Mutations at the interface of a nanobody with an Spx/MgsR family regulator

The target was a transcriptional regulator of the Spx/MgsR family from Bacillota, or possibly one domain of it.

Target sequence: MALLFIEYPKCSTCQKAKRWLDSRAIAYEDRHIVEENPTEEELTAWIQKSGMPIKKFWNTSGQLYRQMELSRKLPEMSLEDQIKLLSTNGMLCKRPILVGEDFVLTGFREKEWEERISR

Starting nanobody sequence, numbered sequentially: EVQLVESGGGLVQPGGSLRLSCAASGFTVRSYIMGWFRQAPGQEREFVAWIAEGSSLTYYSDSAKGRFTISRDNAKNTVYLQMNSLKPEDTGVYFCAKVGKSSDDSDDGLSWGQGTQVTVSS

The two are predicted to dock like this:
Amino acid sequence: MALLFIEYPKCSTCQKAKRWLDSRAIAYEDRHIVEENPTEEELTAWIQKSGMPIKKFWNTSGQLYRQMELSRKLPEMSLEDQIKLLSTNGMLCKRPILVGEDFVLTGFREKEWEERISR
Amino acid sequence: EVQLVESGGGLVQPGGSLRLSCAASGFTVRSYIMGWFRQAPGQEREFVAWIAEGSSLTYYSDSAKGRFTISRDNAKNTVYLQMNSLKPEDTGVYFCAKVGKSSDDSDDGLSWGQGTQVTVSS
Repeated sequence: MALLFIEYPKCSTCQKAKRWLDSRAIAYEDRHIVEENPTEEELTAWIQKSGMPIKKFWNTSGQLYRQMELSRKLPEMSLEDQIKLLSTNGMLCKRPILVGEDFVLTGFREKEWEERISR
Repeated sequence: EVQLVESGGGLVQPGGSLRLSCAASGFTVRSYIMGWFRQAPGQEREFVAWIAEGSSLTYYSDSAKGRFTISRDNAKNTVYLQMNSLKPEDTGVYFCAKVGKSSDDSDDGLSWGQGTQVTVSS
């Protein structure tokens, strides 16, 4: 199974997730979310594969999210326009993102990752 | 070095118009989310408008909708705020902002100019 781990190296949650993967000798490709930010095509595919609402892909606890008033503005935006905005700046994206063959996860919750990756 | 220099402020009567300019250097405005904010005396800085990277997708605060237009001229590396139907409550210092997207930017992610004063009074 080929895994893509998209992360911000300075983020403590991403560091925890990386240590979790490494401690279990799980192979993955490591990608910097800011320097190689998700594209519109990737986000479109990942949201569909994940079955999650697009809100799960937004960094809702981030300072940019608050300063740009995105909690008020996103409900007014189409899905297409949200994906366009999300693809412009990796700091807007929820991190880490783990992309598997048949799943996508955002954020790190150990129980959730164990269920998808175990075995 | 990133620099943002606002201009075009001034004294205007209610109902009047002003066009603010933000000349950018050290980066290309096309490549970043750009915005305008304002601050009245004794108040917190508040959001006015932003324009998305590489597109004309724009969004406004409730107070700016229908009266203000954000735009950019990539050839001049400049962002504009056209302000129409100005009201006394629009008085304040207007700041241009760049939304950072590199790991070298802080977590707050915004770079600011020095601001330009807009005063709306009879």

All structures and effects on binding were computed with a model, not measured.

1. The first round mutated binder Gly100, in CDR3, to Tyr. In the starting design, which served as the reference, the glycine backbone hydrogen-bonded to target Asn89. Predicted binding moved sharply downward. The variant could not be placed reliably on the target, perhaps because a rigid aromatic ring fitted poorly here.

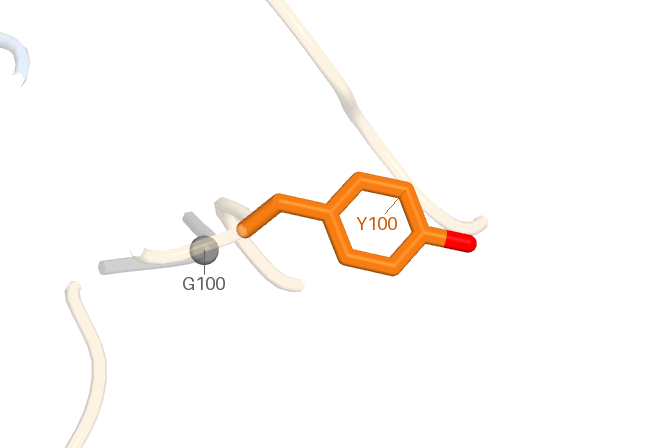
Gly100 to Tyr, with the old residue in gray and the new in orange; target residues, blue in the close-ups, were too distant to draw here. Throughout, dashed lines are the polar contacts of just the one model drawn; the discussion ignores those that don't recur across predictions.

2. Binder Leu57, a CDR2 residue resting against target Asp81, was mutated to Asn, and Gly100, the partner of target Asn89, to Leu. Introducing the pair was predicted to lower binding greatly. No dependable complex emerged, and the loss could not be assigned to either mutation.

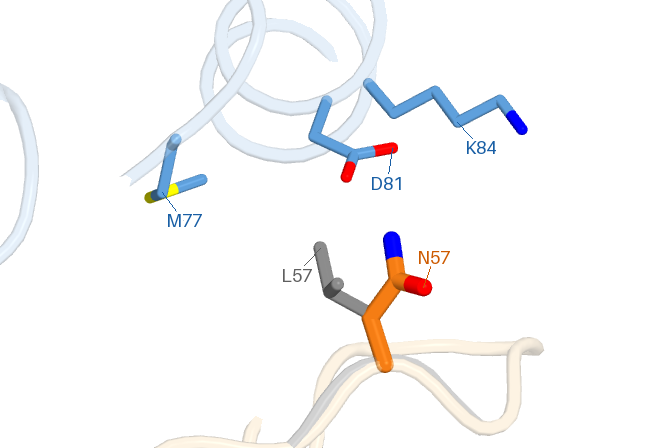
Leu57 to Asn, superimposed on the reference pose, with target Met77, Asp81 and Lys84.

3. Binder Thr58, in CDR2, had no consistent target contact and was mutated to Ile. With this mutation, predicted affinity rose, and the variant became the reference. Ile58 also lacked a consistent contact, but binder Phe37 in the framework now met target Gln67. The benefit was probably indirect, perhaps through a shift in how the nanobody sat.

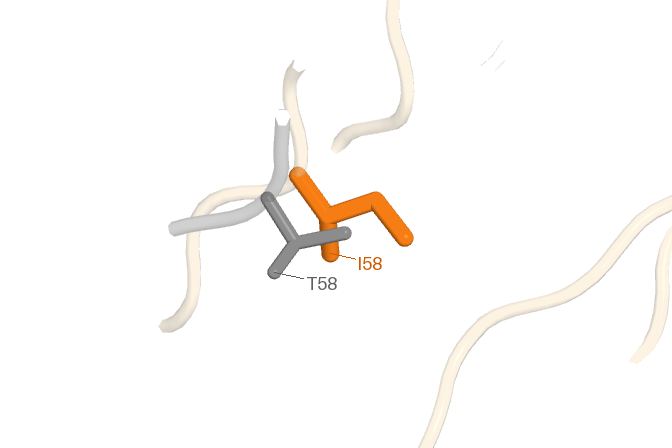
Thr58 to Ile, with no target residue near enough to draw.

4. In CDR2, Ala52, which grazed target Leu85, and Leu57, which now lay against target Asp81 and Leu85, were both mutated to Met. Modelled recognition of the target was much poorer. Met52 pressed on target Leu85, Met57 kept only target Asp81, and binder Lys65 lost its salt bridge to target Glu76. The methionines may have competed for space, although neither was tested alone.

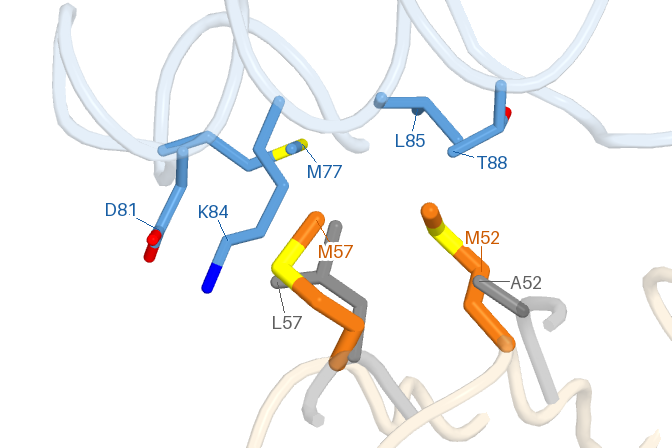
Ala52 to Met and Leu57 to Met, with target Met77, Asp81, Leu85 and Thr88.

5. Binder Leu57, seated on the target helix at Asp81 and Leu85, was mutated to Tyr. The variant was expected to bind far more loosely than the reference. Its position on the target was uncertain, and the broad ring may have matched the helix less well than a compact, branched chain.

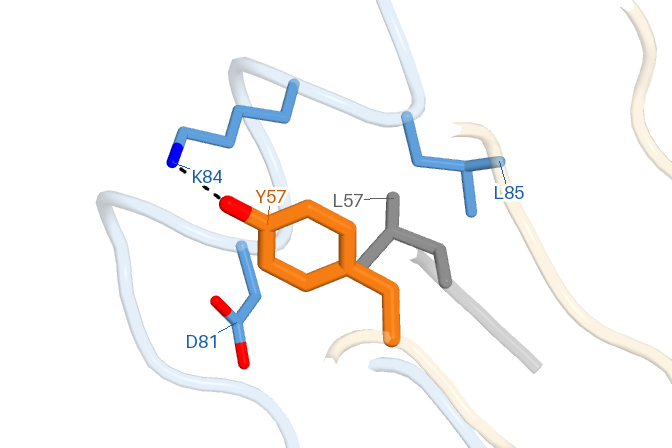
Leu57 to Tyr, with target Asp81, Lys84 and Leu85.

6. Gly109 in CDR3, in light contact with target Gln63 and Leu64, was mutated to Glu. The variant showed a large loss in computed affinity. No reliable binding mode was found. A side chain here may have crowded the target helix or restricted a backbone conformation available to glycine.

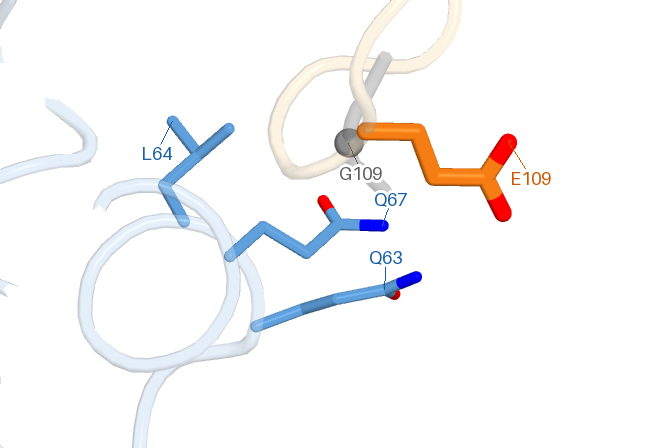
Gly109 to Glu, with target Gln63, Leu64 and Gln67.

7. Binder Gly109, beside target Gln63 and Leu64, was next mutated to Asp. The predicted effect on binding was steeply downward. Asp109 lay against target Leu64, where a carboxylate would probably lose water without gaining a polar partner. Neither length of acidic side chain suited the position.

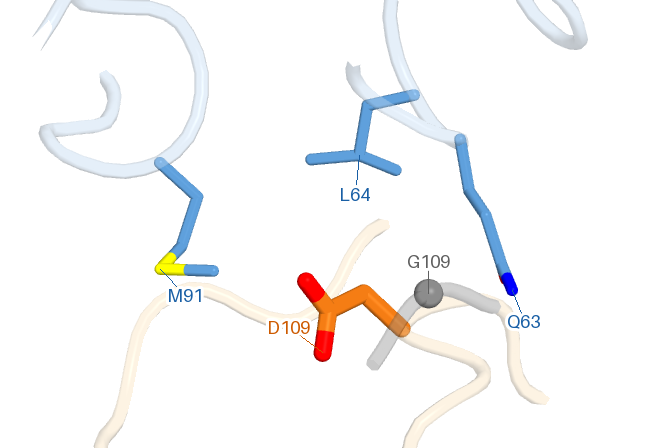
Gly109 to Asp, with target Gln63, Leu64 and Met91.

8. Lys101 in CDR3, which brushed target Val34, Thr88, Asn89 and Met91, was mutated to Ser. Introducing serine was predicted to weaken binding severely. The model gave no trustworthy complex, suggesting that the length or charge of lysine mattered more than its light contacts implied.

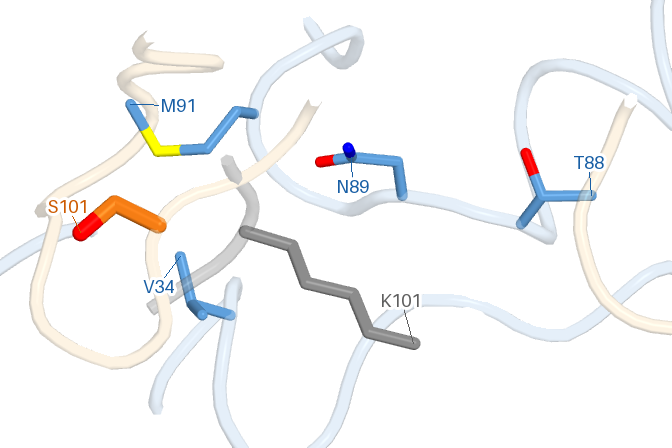
Lys101 to Ser, superimposed on the reference pose, with target Val34, Thr88, Asn89 and Met91.

9. Binder Lys101, with those same light contacts, was mutated to Asn, and Asp107, a CDR3 residue with no regular target partner, to Ala. With both mutations, predicted affinity fell. Asn101 grazed only target Val34 and Asn89, while Ala107 remained without a partner. The shorter reach of asparagine may have contributed.

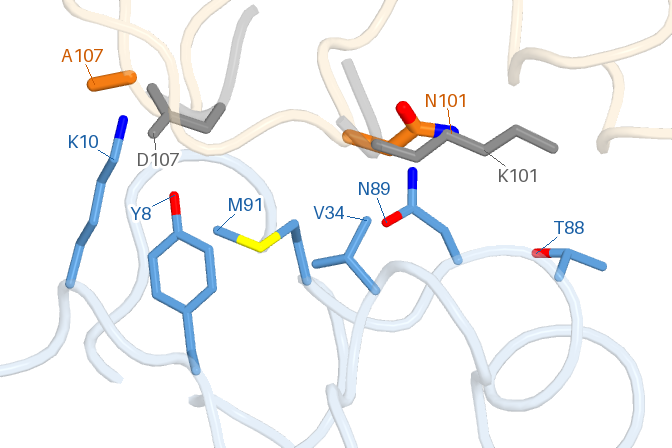
Lys101 to Asn and Asp107 to Ala, with target Tyr8, Lys10, Val34 and Asn89.

10. Binder Lys101, near target Val34 and Asn89, was then mutated to Asn alone. In this variant, modelled recognition was far poorer. No convincing complex formed, again consistent with a need for length or positive charge. Asp107 to Ala may have softened the loss in the preceding round, but the contacts did not explain how.

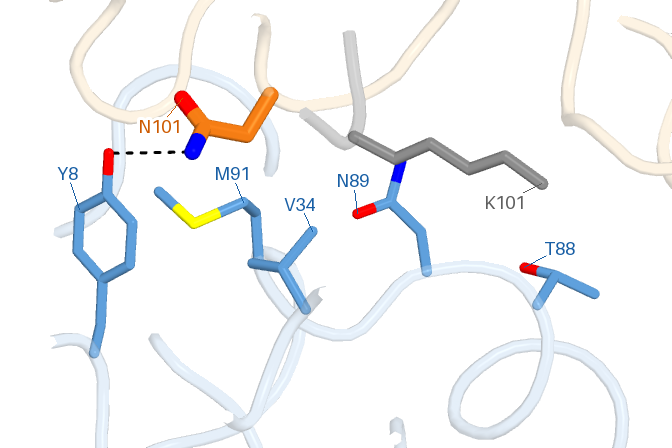
Lys101 to Asn, with target Tyr8, Val34, Thr88, Asn89 and Met91.

11. Glu53 in CDR2, which leaned on target Thr88, was mutated to Ile. Expected binding was about on par with the reference, which was retained. Ile53 kept the contact, suggesting that it did not require a charge. The salt bridge from binder Lys65 to target Glu76 disappeared, so that link was apparently dispensable.

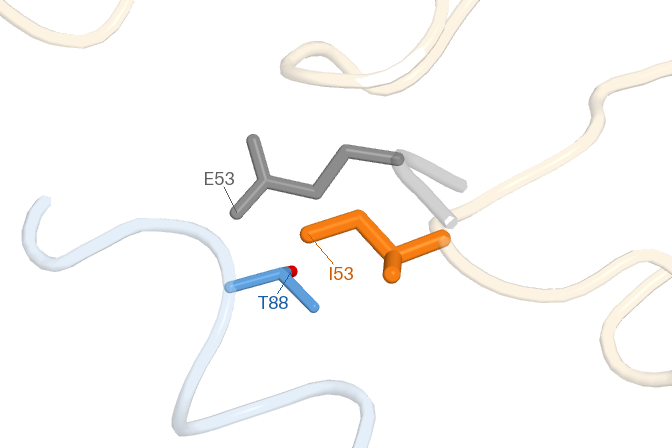
Glu53 to Ile, with target Thr88.

12. Binder Leu57, against target Asp81 and Leu85, was mutated to Lys. The computed result was a large loss in affinity. The variant had no well-defined placement. Although lysine could in principle pair with target Asp81, nonpolar fit against the helix seemed to matter more.

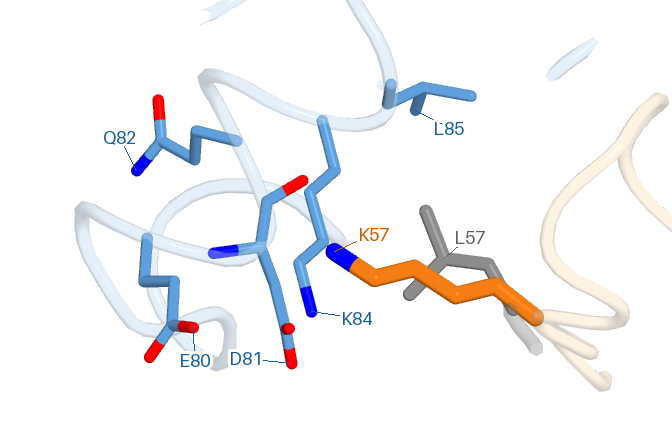
Leu57 to Lys, superimposed on the reference pose, with target Glu80, Asp81, Lys84 and Leu85.

13. Binder Lys101, lightly touching target Val34, Thr88, Asn89 and Met91, was mutated to Pro. Predicted binding went strongly downward. Pro101 rested on target Val34, but the neighbouring binder Gly100 lost its backbone hydrogen bond to target Asn89. Besides removing the long, charged chain, proline probably distorted the loop.

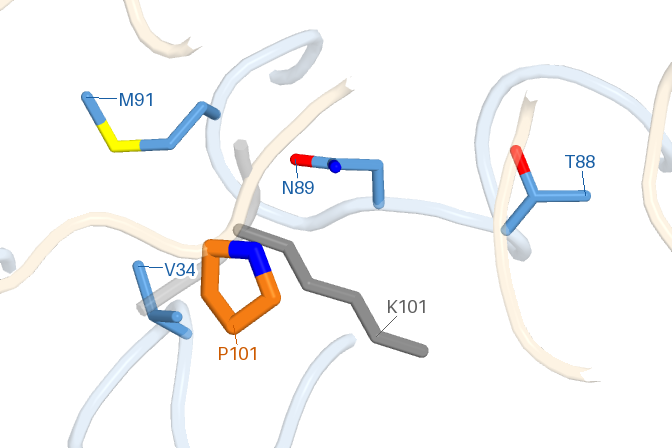
Lys101 to Pro, with target Val34, Thr88, Asn89 and Met91.

14. Tyr59 in CDR2, lying on target Lys73 and Met77, was mutated to Lys, and Ser103 in CDR3, touching target Tyr8, to Gln. Introducing both was predicted to reduce binding greatly. No reliable contacts could be read. Replacing a ring with a positive charge near target Lys73 was a plausible cause, but the two effects were not separated.

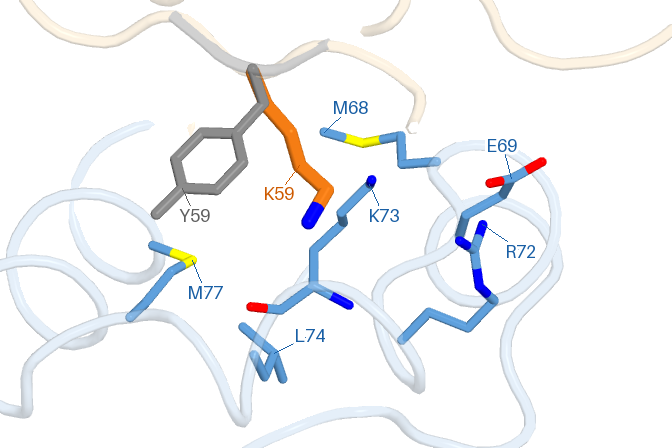
Tyr59 to Lys, superimposed on the reference pose, with target Glu69, Arg72, Lys73 and Met77.

15. Ile33 in CDR1, in contact with target Met68, was mutated to Gln. With glutamine, predicted affinity fell steeply. The model did not settle on a complex, possibly because a polar amide was a poor partner for the hydrophobic methionine.

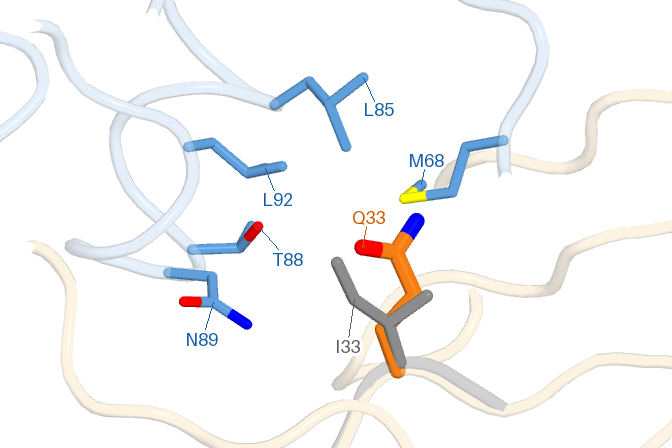
Ile33 to Gln, superimposed on the reference pose, with target Met68, Leu85 and Leu92.

16. In CDR3, Gly100, hydrogen-bonded to target Asn89, was mutated to Arg, and Leu110, against target Leu64 and Gln67, to Phe. Modelled recognition was better, and both mutations joined Ile58 in the reference. Arg100 preserved the backbone bond, so glycine was not essential, and its flexible chain may have fitted where tyrosine could not. Phe110 kept the same partners and perhaps covered them more fully, but neither mutation could be credited alone.

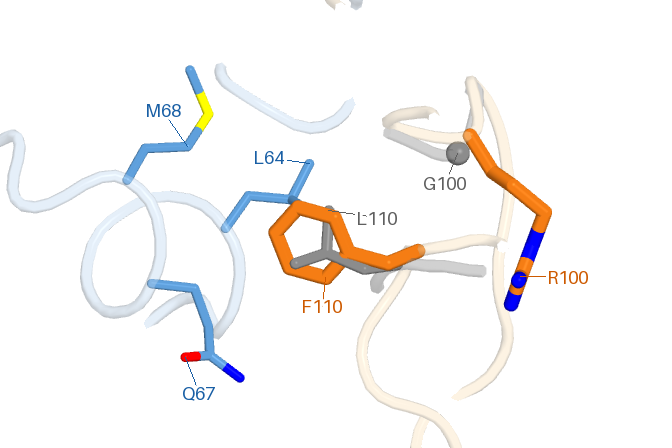
Gly100 to Arg and Leu110 to Phe, with target Leu64, Gln67 and Met68.

17. Binder Ala52, just touching target Leu85, was mutated to Ser, and Phe110, on target Leu64 and Gln67, back to Leu. The variant was expected to bind more loosely than the reference. Ser52 had no persistent contact, and Leu110 reached only target Leu64. This was consistent with a useful role for the ring, although the serine may also have been responsible.

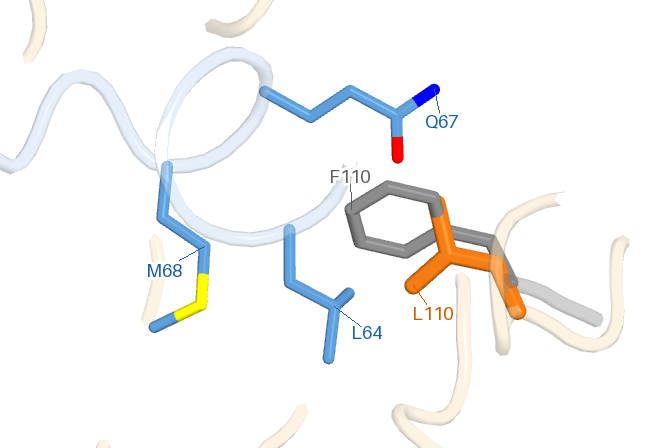
Phe110 to Leu, with target Leu64, Gln67 and Met68.

18. Val99 in CDR3, which sat against target Leu64, was mutated to Ala. The variant showed a gain in computed affinity and became the reference. Ala99 kept that contact, while binder Asp108 newly met target Gly62 and Gln63 and hydrogen-bonded to the backbone of the latter. The smaller side chain may have let the loop settle closer.

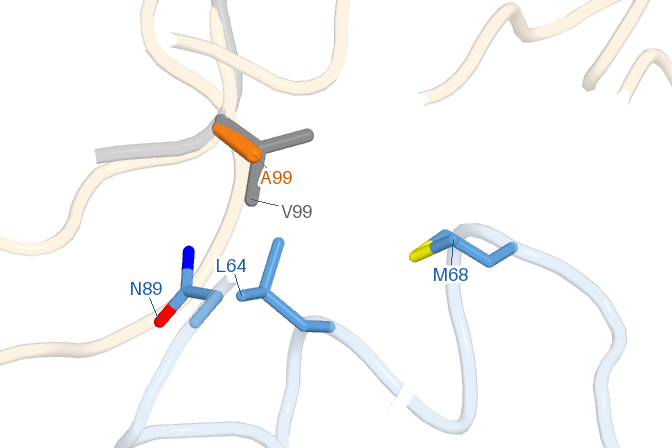
Val99 to Ala, with target Leu64, Met68 and Asn89.

The best design of the series came from round 18 and carried Thr58 to Ile, Val99 to Ala, Gly100 to Arg and Leu110 to Phe. Its predicted binding was far better than that of the starting design, and its interface was modelled with confidence.

Final sequence: EVQLVESGGGLVQPGGSLRLSCAASGFTVRSYIMGWFRQAPGQEREFVAWIAEGSSLIYYSDSAKGRFTISRDNAKNTVYLQMNSLKPEDTGVYFCAKARKSSDDSDDGFSWGQGTQVTVSS

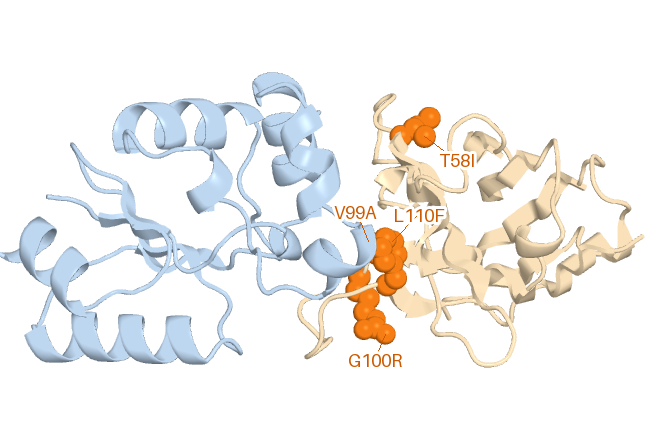
The final complex, with the target in pale blue, the binder in pale orange and the side chains that differ from the start as orange spheres.

Overall, the predictions favored a binder that covered the target's helical surface at Leu64, Met68 and Leu85 with nonpolar side chains of suitable size. Binder Ile33 and Trp50 met target Met68, binder Trp50 and Leu57 met target Leu85, and the binder's small Ala99 and aromatic Phe110 shared target Leu64. Binder Tyr59 lay on target Lys73 and Met77, while Ile was preferred to Thr at binder position 58 despite having no steady contact.

Polar links completed the favored interface. The backbone of binder Arg100 bonded to target Asn89, and those of binder Ser103 and Asp104 to target Lys10. Binder Asp108 bonded to the target backbone at Gln63 and Leu64, and binder Asp62 formed a salt bridge with target Arg72. Several binder residues, including Trp50, Asp62 and Asp108, were never varied, so their importance was inferred from structure alone.

Within the binder, the predictions favored keeping Leu57, Lys101 and Gly109, and accepted either Glu or Ile at position 53. They disfavored Gln at 33, Tyr or Lys at 57, Tyr at 100, short side chains or proline at 101, and acidic residues at 109.